# Designing a minibinder against YjcQ

The target is the YjcQ protein from an unclassified Collinsella.

Target sequence: MKLSRPFSMTSEKTRRKRGKRHGNATSTGNSSTASGASMAKNDYHVIVYRILLYLYTCLKGGEDVDPKRLDEIALAAGANERYWHYILCSLLDYGFISGAVRVEVDNTFDRVYGLDGACITPRGIEYLTDNSFMAKVRKFLKDAKDIAPFI

Starting binder: SEEEEKEKKELIKKIKKLMKKFKKHFRKNGNEEKAKLYIRVFKEAIKEVETDLPKAMRLYEDLLKVFKRIQ

The two are predicted to dock like this:
């Protein structure tokens, strides 16, 4: 049975879905895609930069990691819970951070706990300081006069 | 409230009981690194009971599911 007609492309209600109603999906709250910047506040690389910079600052200063400061990064970016944990898992998978634990739960996304023990690794430091995407993020944040890292 | 404080105390008790089961499981299997890692996660859960009860409940539920799987 082949539907020649589509899938739903046709219900007008469906077509209007692209923007409207949600007025509450977290991701829609931050949709700025200025051409020159092309980085939203919930951009993956922006969030990674802020996480790694905070952890690096803790490491250099001999300070304990405060999970509330990490929560503030997620909140400031407007990152939904699934996206936030995806990012944390990617940092663990790439070996940029260690000390936290990934909890695999069968019927939902993996969650990362134990952030008070998180630490940037040497590989994460190299990524933070030498990677071209991180350099773009630094420039973006500097140009936007965004929160100076407290570092 | 008095009922809320009772709920918090019961949750802490459950968290501590589950933590002991995790410690026993991983140490019995010679995995001290995971025992230490999960102990820290359980301590996080206990702290969250006072500051964010829904988050503490979710963390407990996640850990309970993990335990049922690794037995």
């Amino acid at each position: 049975m082949k539907l020649s007609r589509p899938f739903s492309m046709t219900s007008e209600k469906t077509r209007r879905k692209r923007g409207k109603r949600h007025g509450n999906a977290t991701s829609t709250g931050n949709s700025s895609t200025a051409s020159g910047a092309s980085m939203a506040k919930n951009d993956y690389h922006v969030i990674v930069y802020r996480i790694l910079l905070y952890l690096y600052t803790c490491l250099k200063g001999g300070e304990d990691v405060d999970p509330k400061r990490l929560d503030e990064i997620a909140l400031a970016a407007g990152a939904n819970e699934r996206y936030w944990h995806y990012i944390l898992c990617s940092l663990l998978d790439y070996g940029f951070i260690s000390g936290a634990v990934r909890v695999e739960v069968d019927n939902t996304f993996d969650r990362v706990y134990g952030l008070d023990g998180a630490c940037i690794t040497p590989r994460g430091i190299e990524y933070l300081t030498d990677n071209s995407f991180m350099a773009k993020v630094r420039k973006f944040l500097k140009d936007a006069k965004d929160i100076a890292p407290f570092i | 409230s008095e009922e809320e404080e009772k709920e918090k105390k019961e949750l802490i008790k459950k968290i501590k009981k589950l933590m002991k089961k995790f410690k026993k499981h991983f140490r019995k299997n010679g995995n001290e690194e995971k025992a230490k890692l999960y102990i820290r996660v359980f301590k996080e859960a206990i702290k969250e009971v006072e500051t964010d009860l829904p988050k503490a409940m979710r963390l407990y539920e996640d850990l309970l599911k993990v335990f049922k799987r690794i037995q």

Every structure and outcome here is a computed prediction, and none has been confirmed by experiment.

## Around the target's Asp116 and Tyr113

The first step swaps Lys47 to Arg on binder helix 2, where the lysine has no lasting contact with the target. The swap makes the predicted interaction neither stronger nor weaker, so the starting binder remains the working design. Arg47 forms a salt bridge with the target's Asp116, perhaps adding little because the binder's Arg40 already pairs with that charge.

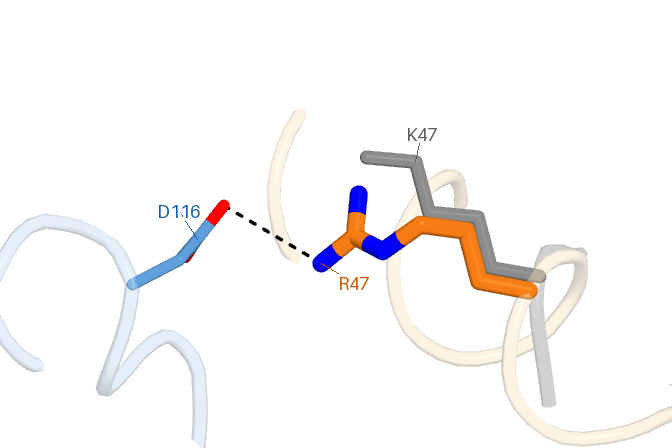
Lys47 to Arg near the target's Asp116, with the old side chain gray, the new one orange and target residues blue. In every panel, a dashed line is a polar contact in that particular model; only those that persist from model to model count as bonds in the text.

Next comes Asp62 to His on helix 3. The aspartate rests against the target's Val105, makes a salt bridge with Arg111 and hydrogen-bonds to Tyr113. The swap is predicted to render the binder far less potent and is dropped. The complex cannot be modelled reliably, but a mostly neutral histidine probably cannot replace the pairing with arginine.

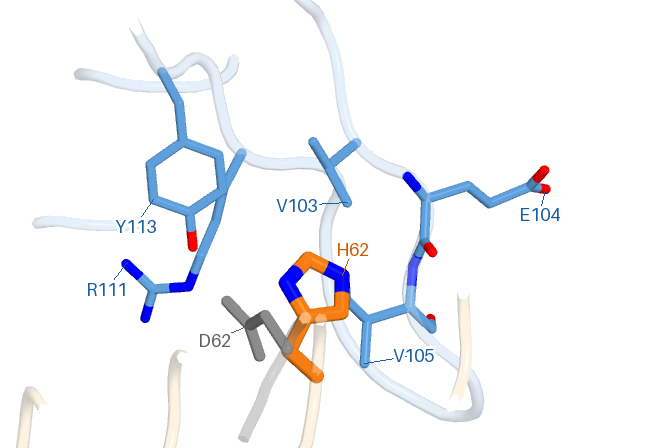
Asp62 to His, with the target's Val105, Arg111 and Tyr113.

The third step swaps Leu59 to Met, at a helix 3 position that leans on the target's Tyr113. Predicted binding comes out far stronger, and this becomes the working design. Met59 has the same partner, so the gain may lie in fit: a flexible, unbranched side chain can settle closely against an aromatic ring.

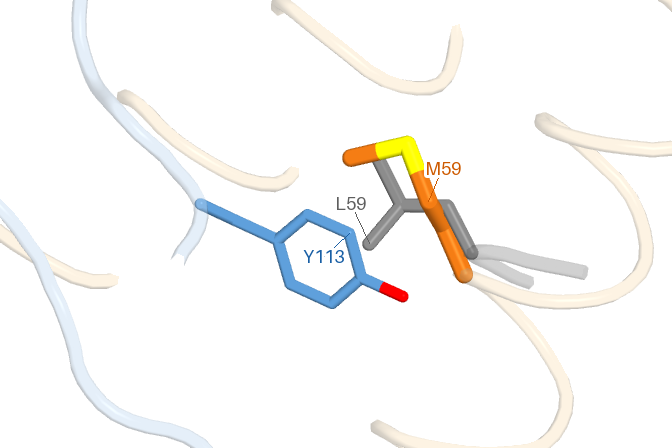
Leu59 to Met beside the target's Tyr113.

Arg40 to Gly alters a helix 2 residue that hydrogen-bonds to the backbone of the target's Gly99 and Gly114 and pairs with Asp116. The swap impairs predicted binding and is set aside. Gly40 keeps none of these contacts, which likely explains the loss, although the binder's Asp62 now also lies against the target's Tyr113.

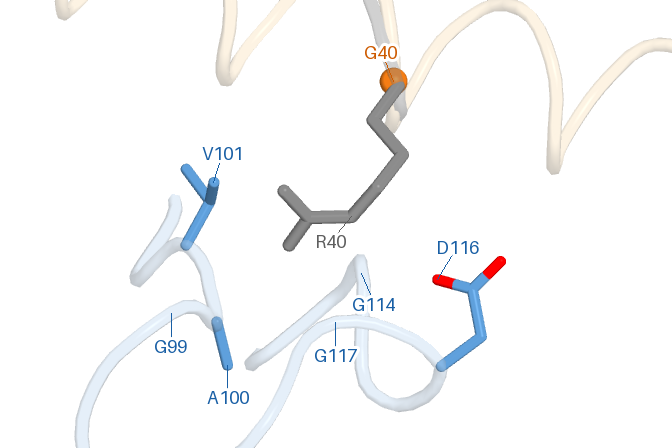
Arg40 to Gly, with the target's Gly99, Gly114 and Asp116.

Asp62 to Trp revisits the aspartate that engages the target's Val105, Arg111 and Tyr113. Once it is introduced, the predicted interaction weakens sharply, and the aspartate stays. Again no trustworthy arrangement emerges. Like histidine, tryptophan brings bulk without negative charge to a site that seems to need a small acid.

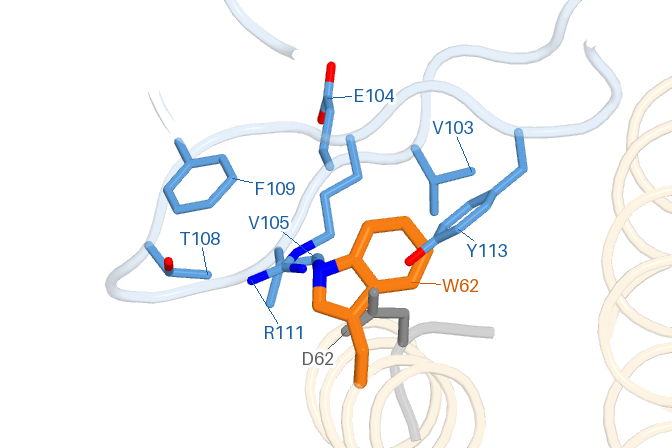
Asp62 to Trp, with the target's Val105, Arg111 and Tyr113.

## The target's strands at Val101 and Arg111

The sixth step combines Leu37 to Gly on helix 2 with Val66 to Pro on helix 3. The leucine sits against the target's Val101, while the valine only grazes Val103 and Glu104. Together the swaps make the predicted interaction far weaker, and neither is kept. Gly37 hardly reaches the target's Val101, Pro66 meets Val103, and the binder's Arg58 stops resting on the target's Arg111. Glycine and proline both tend to destabilize helices, so either could be responsible.

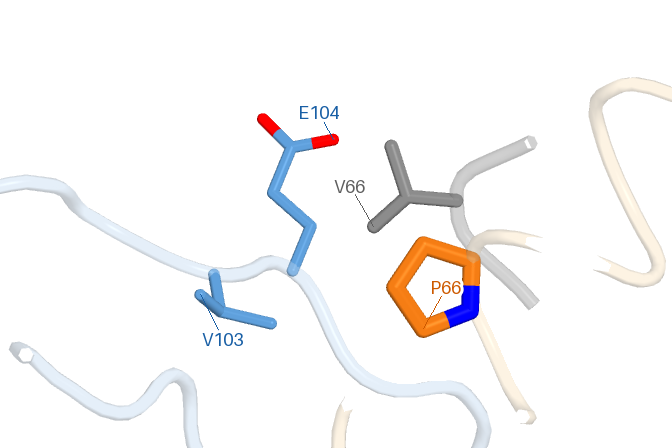
Val66 to Pro near the target's Val103 and Glu104.

Arg58 to Gln and Arg69 to Lys come together, both on helix 3. Arg58 pairs with the target's Glu81 but lies against its like-charged Arg111; Arg69 hydrogen-bonds to the backbone of the target's Glu104. The pair is predicted to render the binder more potent and enters the working design. Gln58 still touches the target's Arg111, and Lys69 forms a salt bridge with its Asp106. Relieved repulsion and the salt bridge are both plausible causes, which this step cannot separate.

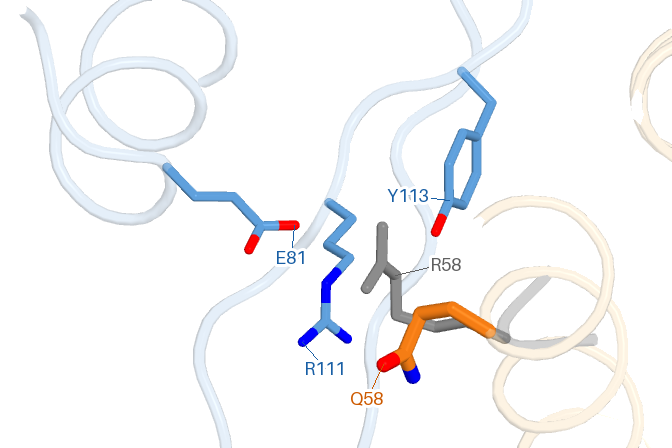
Arg58 to Gln, with the target's Glu81, Arg111 and Tyr113.

The next step pairs Arg40 to Tyr with Gln58 to Glu. The arginine holds the target's Gly99, Gly114 and Asp116, and the glutamine touches its Arg111. Predicted binding comes out far weaker, so both are discarded. No dependable model of the complex results. Losing the arginine's polar contacts may matter, but the second swap prevents firm attribution.

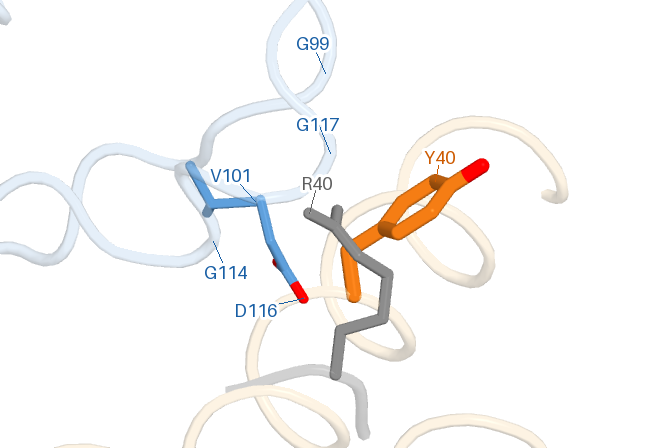
Arg40 to Tyr, with the target's Gly99, Gly114 and Asp116.

## Helix 3 and the target's Gly114 loop

Lys55 to Tyr changes a helix 3 residue with no consistent target partner. It impairs predicted binding and is not carried forward. Tyr55 contacts the target's Arg5 and Tyr113, and the binder repositions: its Glu48 pairs with the target's Arg5, while its Tyr38 and Val66 meet the target's Val101 and Val103. These gains do not explain the loss, though the new placement may fit less well overall.

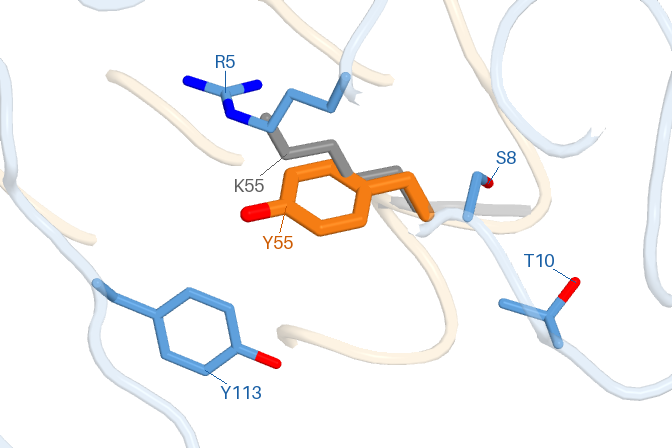
Lys55 to Tyr near the target's Arg5 and Tyr113, with the old binder overlaid on the new pose.

Met59 to Ser returns to the methionine against the target's Tyr113. With this swap, the predicted interaction weakens greatly, and methionine is retained. Ser59 still touches the ring, but a small polar group probably covers it poorly. The binder's Val41 and Glu44 also lose the target's Val101 and Gly114, respectively, and added contacts at its Arg40 and Lys55 apparently do not compensate.

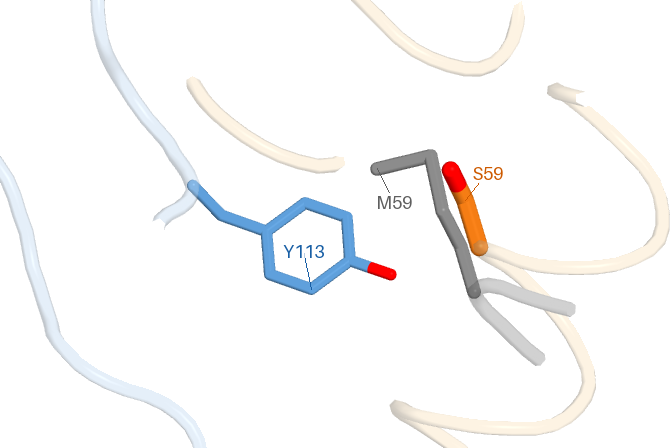
Met59 to Ser beside the target's Tyr113.

Glu10 to Lys on helix 1 accompanies another Arg40 to Gly. The glutamate has no regular target contact, whereas the arginine engages the target's Gly99, Gly114 and Asp116. The swaps make the predicted interaction weaker and are dropped. Neither new residue holds the target, and the binder moves, its Leu37 sliding from the target's Val101 to Gly99 and its Lys69 leaving the target's Asp106. Since Gly40 alone also lowered predicted binding, it is the likelier cause.

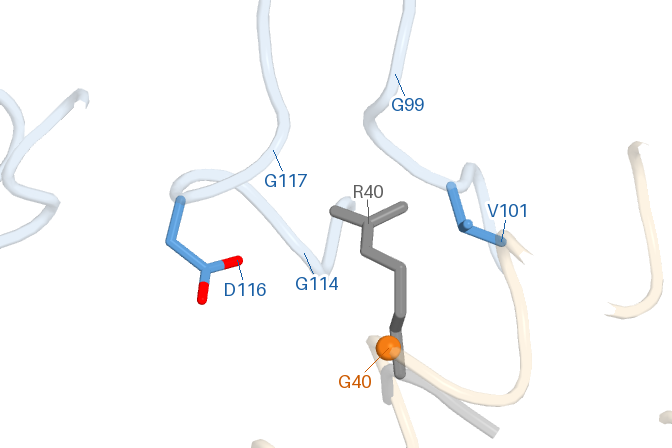
Arg40 to Gly, with the target's Gly99, Val101, Gly114 and Asp116.

Arg40 to Met and Asp62 to Leu replace the residues that pair with the target's Asp116 and Arg111, respectively. They are predicted to render the binder far less potent, and the working design stands. Met40 merely brushes the target's Gly99, Gly114 and Gly117. Leu62 rests on the target's Val105 and Arg111 without polar bonds, and the binder's Gln58 and Lys65 lose their contacts. Hydrophobic contact seems a poor substitute for charge pairing here, though neither swap is isolated.

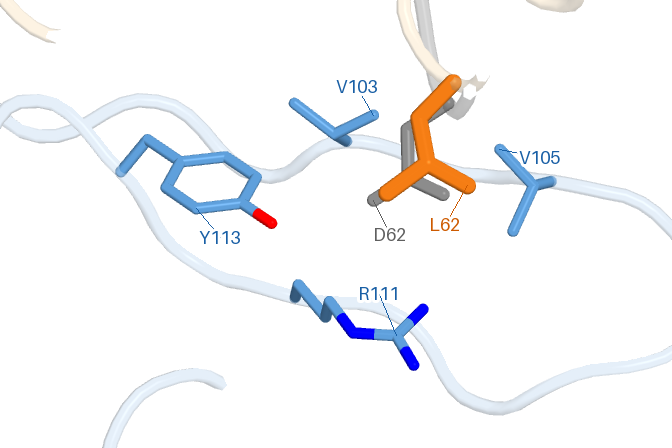
Asp62 to Leu, with the target's Val105, Arg111 and Tyr113.

## Along the binder's helices 2 and 3

Leu64 to Lys alters a helix 3 residue that does not engage the target. Predicted binding comes out about equal, and leucine stays. Lys64 finds no partner either, presumably because this position lies outside the interface.

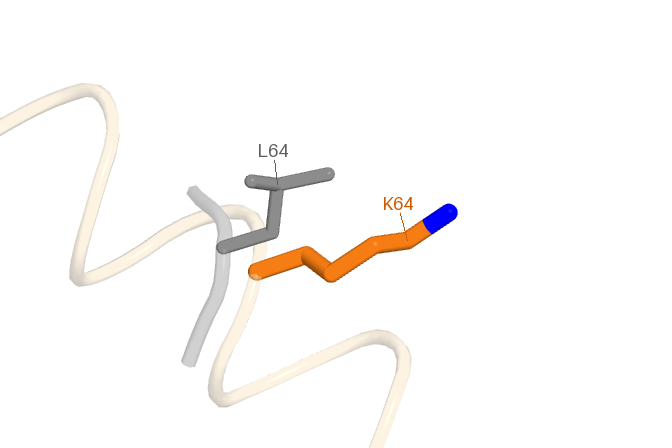
Leu64 to Lys, with no target residue close enough to draw.

Gln58 to Glu is now tried alone, where the glutamine touches the target's Arg111. The swap impairs predicted binding and is left behind. Glu58 gains a salt bridge with that arginine but sits near the target's like-charged Glu81. The binder also shifts, its Tyr38 replacing its Val41 against the target's Val101. With opposite charges flanking position 58, either arginine or glutamate probably meets repulsion that neutral glutamine avoids.

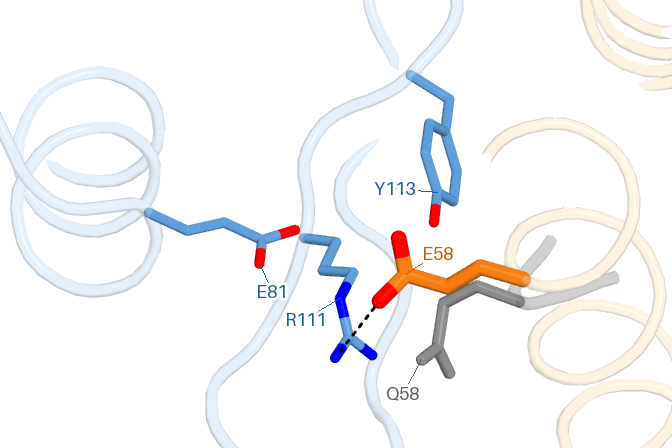
Gln58 to Glu, with the target's Glu81, Arg111 and Tyr113.

Val41 to Ile enlarges a helix 2 residue nestled against the target's Val101 and Tyr113. Once it is introduced, the predicted interaction weakens markedly, so valine remains. Ile41 touches the same partners, leaving the loss unexplained by contacts. The extra methylene may crowd a tight space.

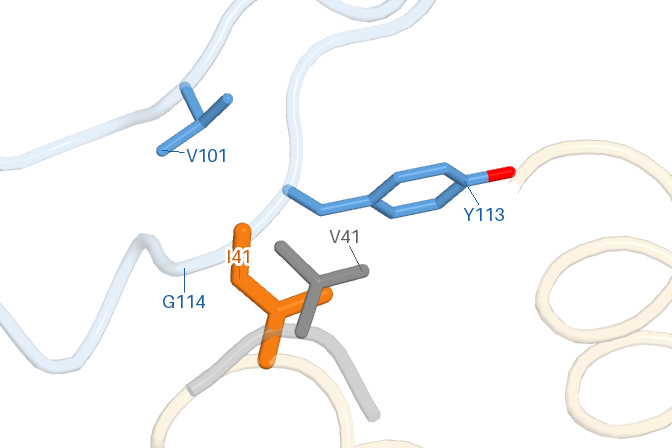
Val41 to Ile, with the target's Val101, Tyr113 and Gly114.

Glu44 to Tyr replaces a helix 2 residue that hydrogen-bonds to the backbone of the target's Gly114. The swap makes the predicted interaction stronger and joins the working design. Tyr44 lies against the target's Pro67 and Asp116. The binder's Arg40 nestles against that aspartate too, its Lys55 pairs with the target's Asp71, and its Tyr38 takes over from Val41 at the target's Val101. The ring likely helps by covering more surface while removing a negative charge near the target's Asp116.

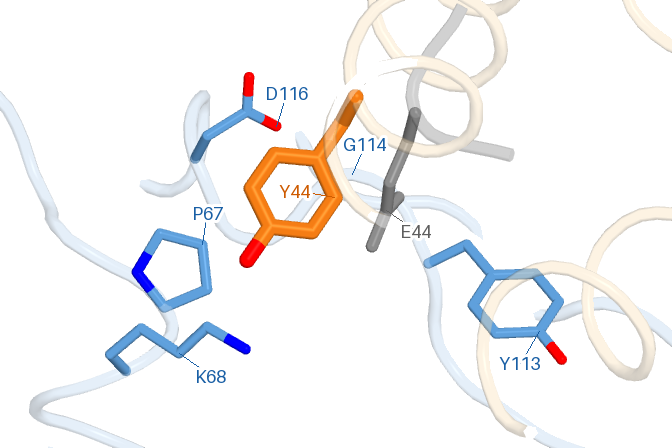
Glu44 to Tyr, with the target's Pro67, Gly114 and Asp116.

Lys69 to Arg restores the original residue, where lysine bonds to the backbone of the target's Glu104 and pairs with Asp106. The binder is predicted to be about equally potent, and lysine is kept. Arg69 retains the backbone bond and trades the salt bridge for closer contact with the target's Glu104. This tolerance suggests that Gln58 supplied the earlier paired gain, although the design has changed since.

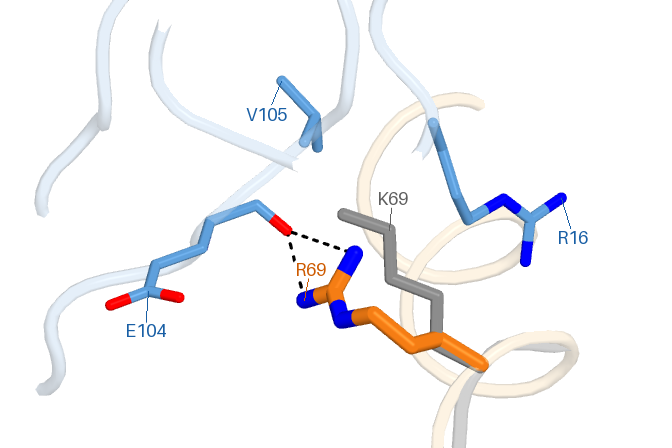
Lys69 to Arg near the target's Glu104 and Val105, with the old binder overlaid on the new pose.

## What YjcQ wants from a binder

The best design carries Glu44 to Tyr, Arg58 to Gln, Leu59 to Met and Arg69 to Lys. It is predicted to bind far more strongly than the starting binder, with a confidently modelled interface.

Final binder: SEEEEKEKKELIKKIKKLMKKFKKHFRKNGNEEKAKLYIRVFKYAIKEVETDLPKAMQMYEDLLKVFKKIQ

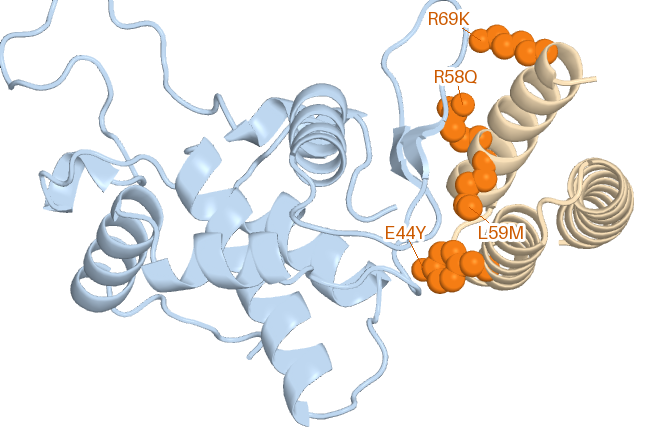
The final complex, with the target pale blue, the binder pale orange and the changed side chains as orange spheres.

The predictions favor a hydrophobic center held by well-placed charges. In the center, the binder's Met59 and compact Val41 meet the target's Tyr113, while its Leu37 and Tyr38 cover the target's Val101. The binder's Arg40 holds the target's Asp116 and nearby backbone, and its Asp62 engages the target's Arg111 and Tyr113. Around these, the predictions favor an aromatic ring at binder position 44, a neutral polar side chain at 58, and either lysine or arginine at 69.

They disfavor removing the charge at 40 or 62, placing a charge at 58, enlarging 41, shrinking 59, putting tyrosine at 55, and combining glycine at 37 with proline at 66. An added salt bridge is not enough by itself to improve predicted binding, so weigh each against the charges and packing around it.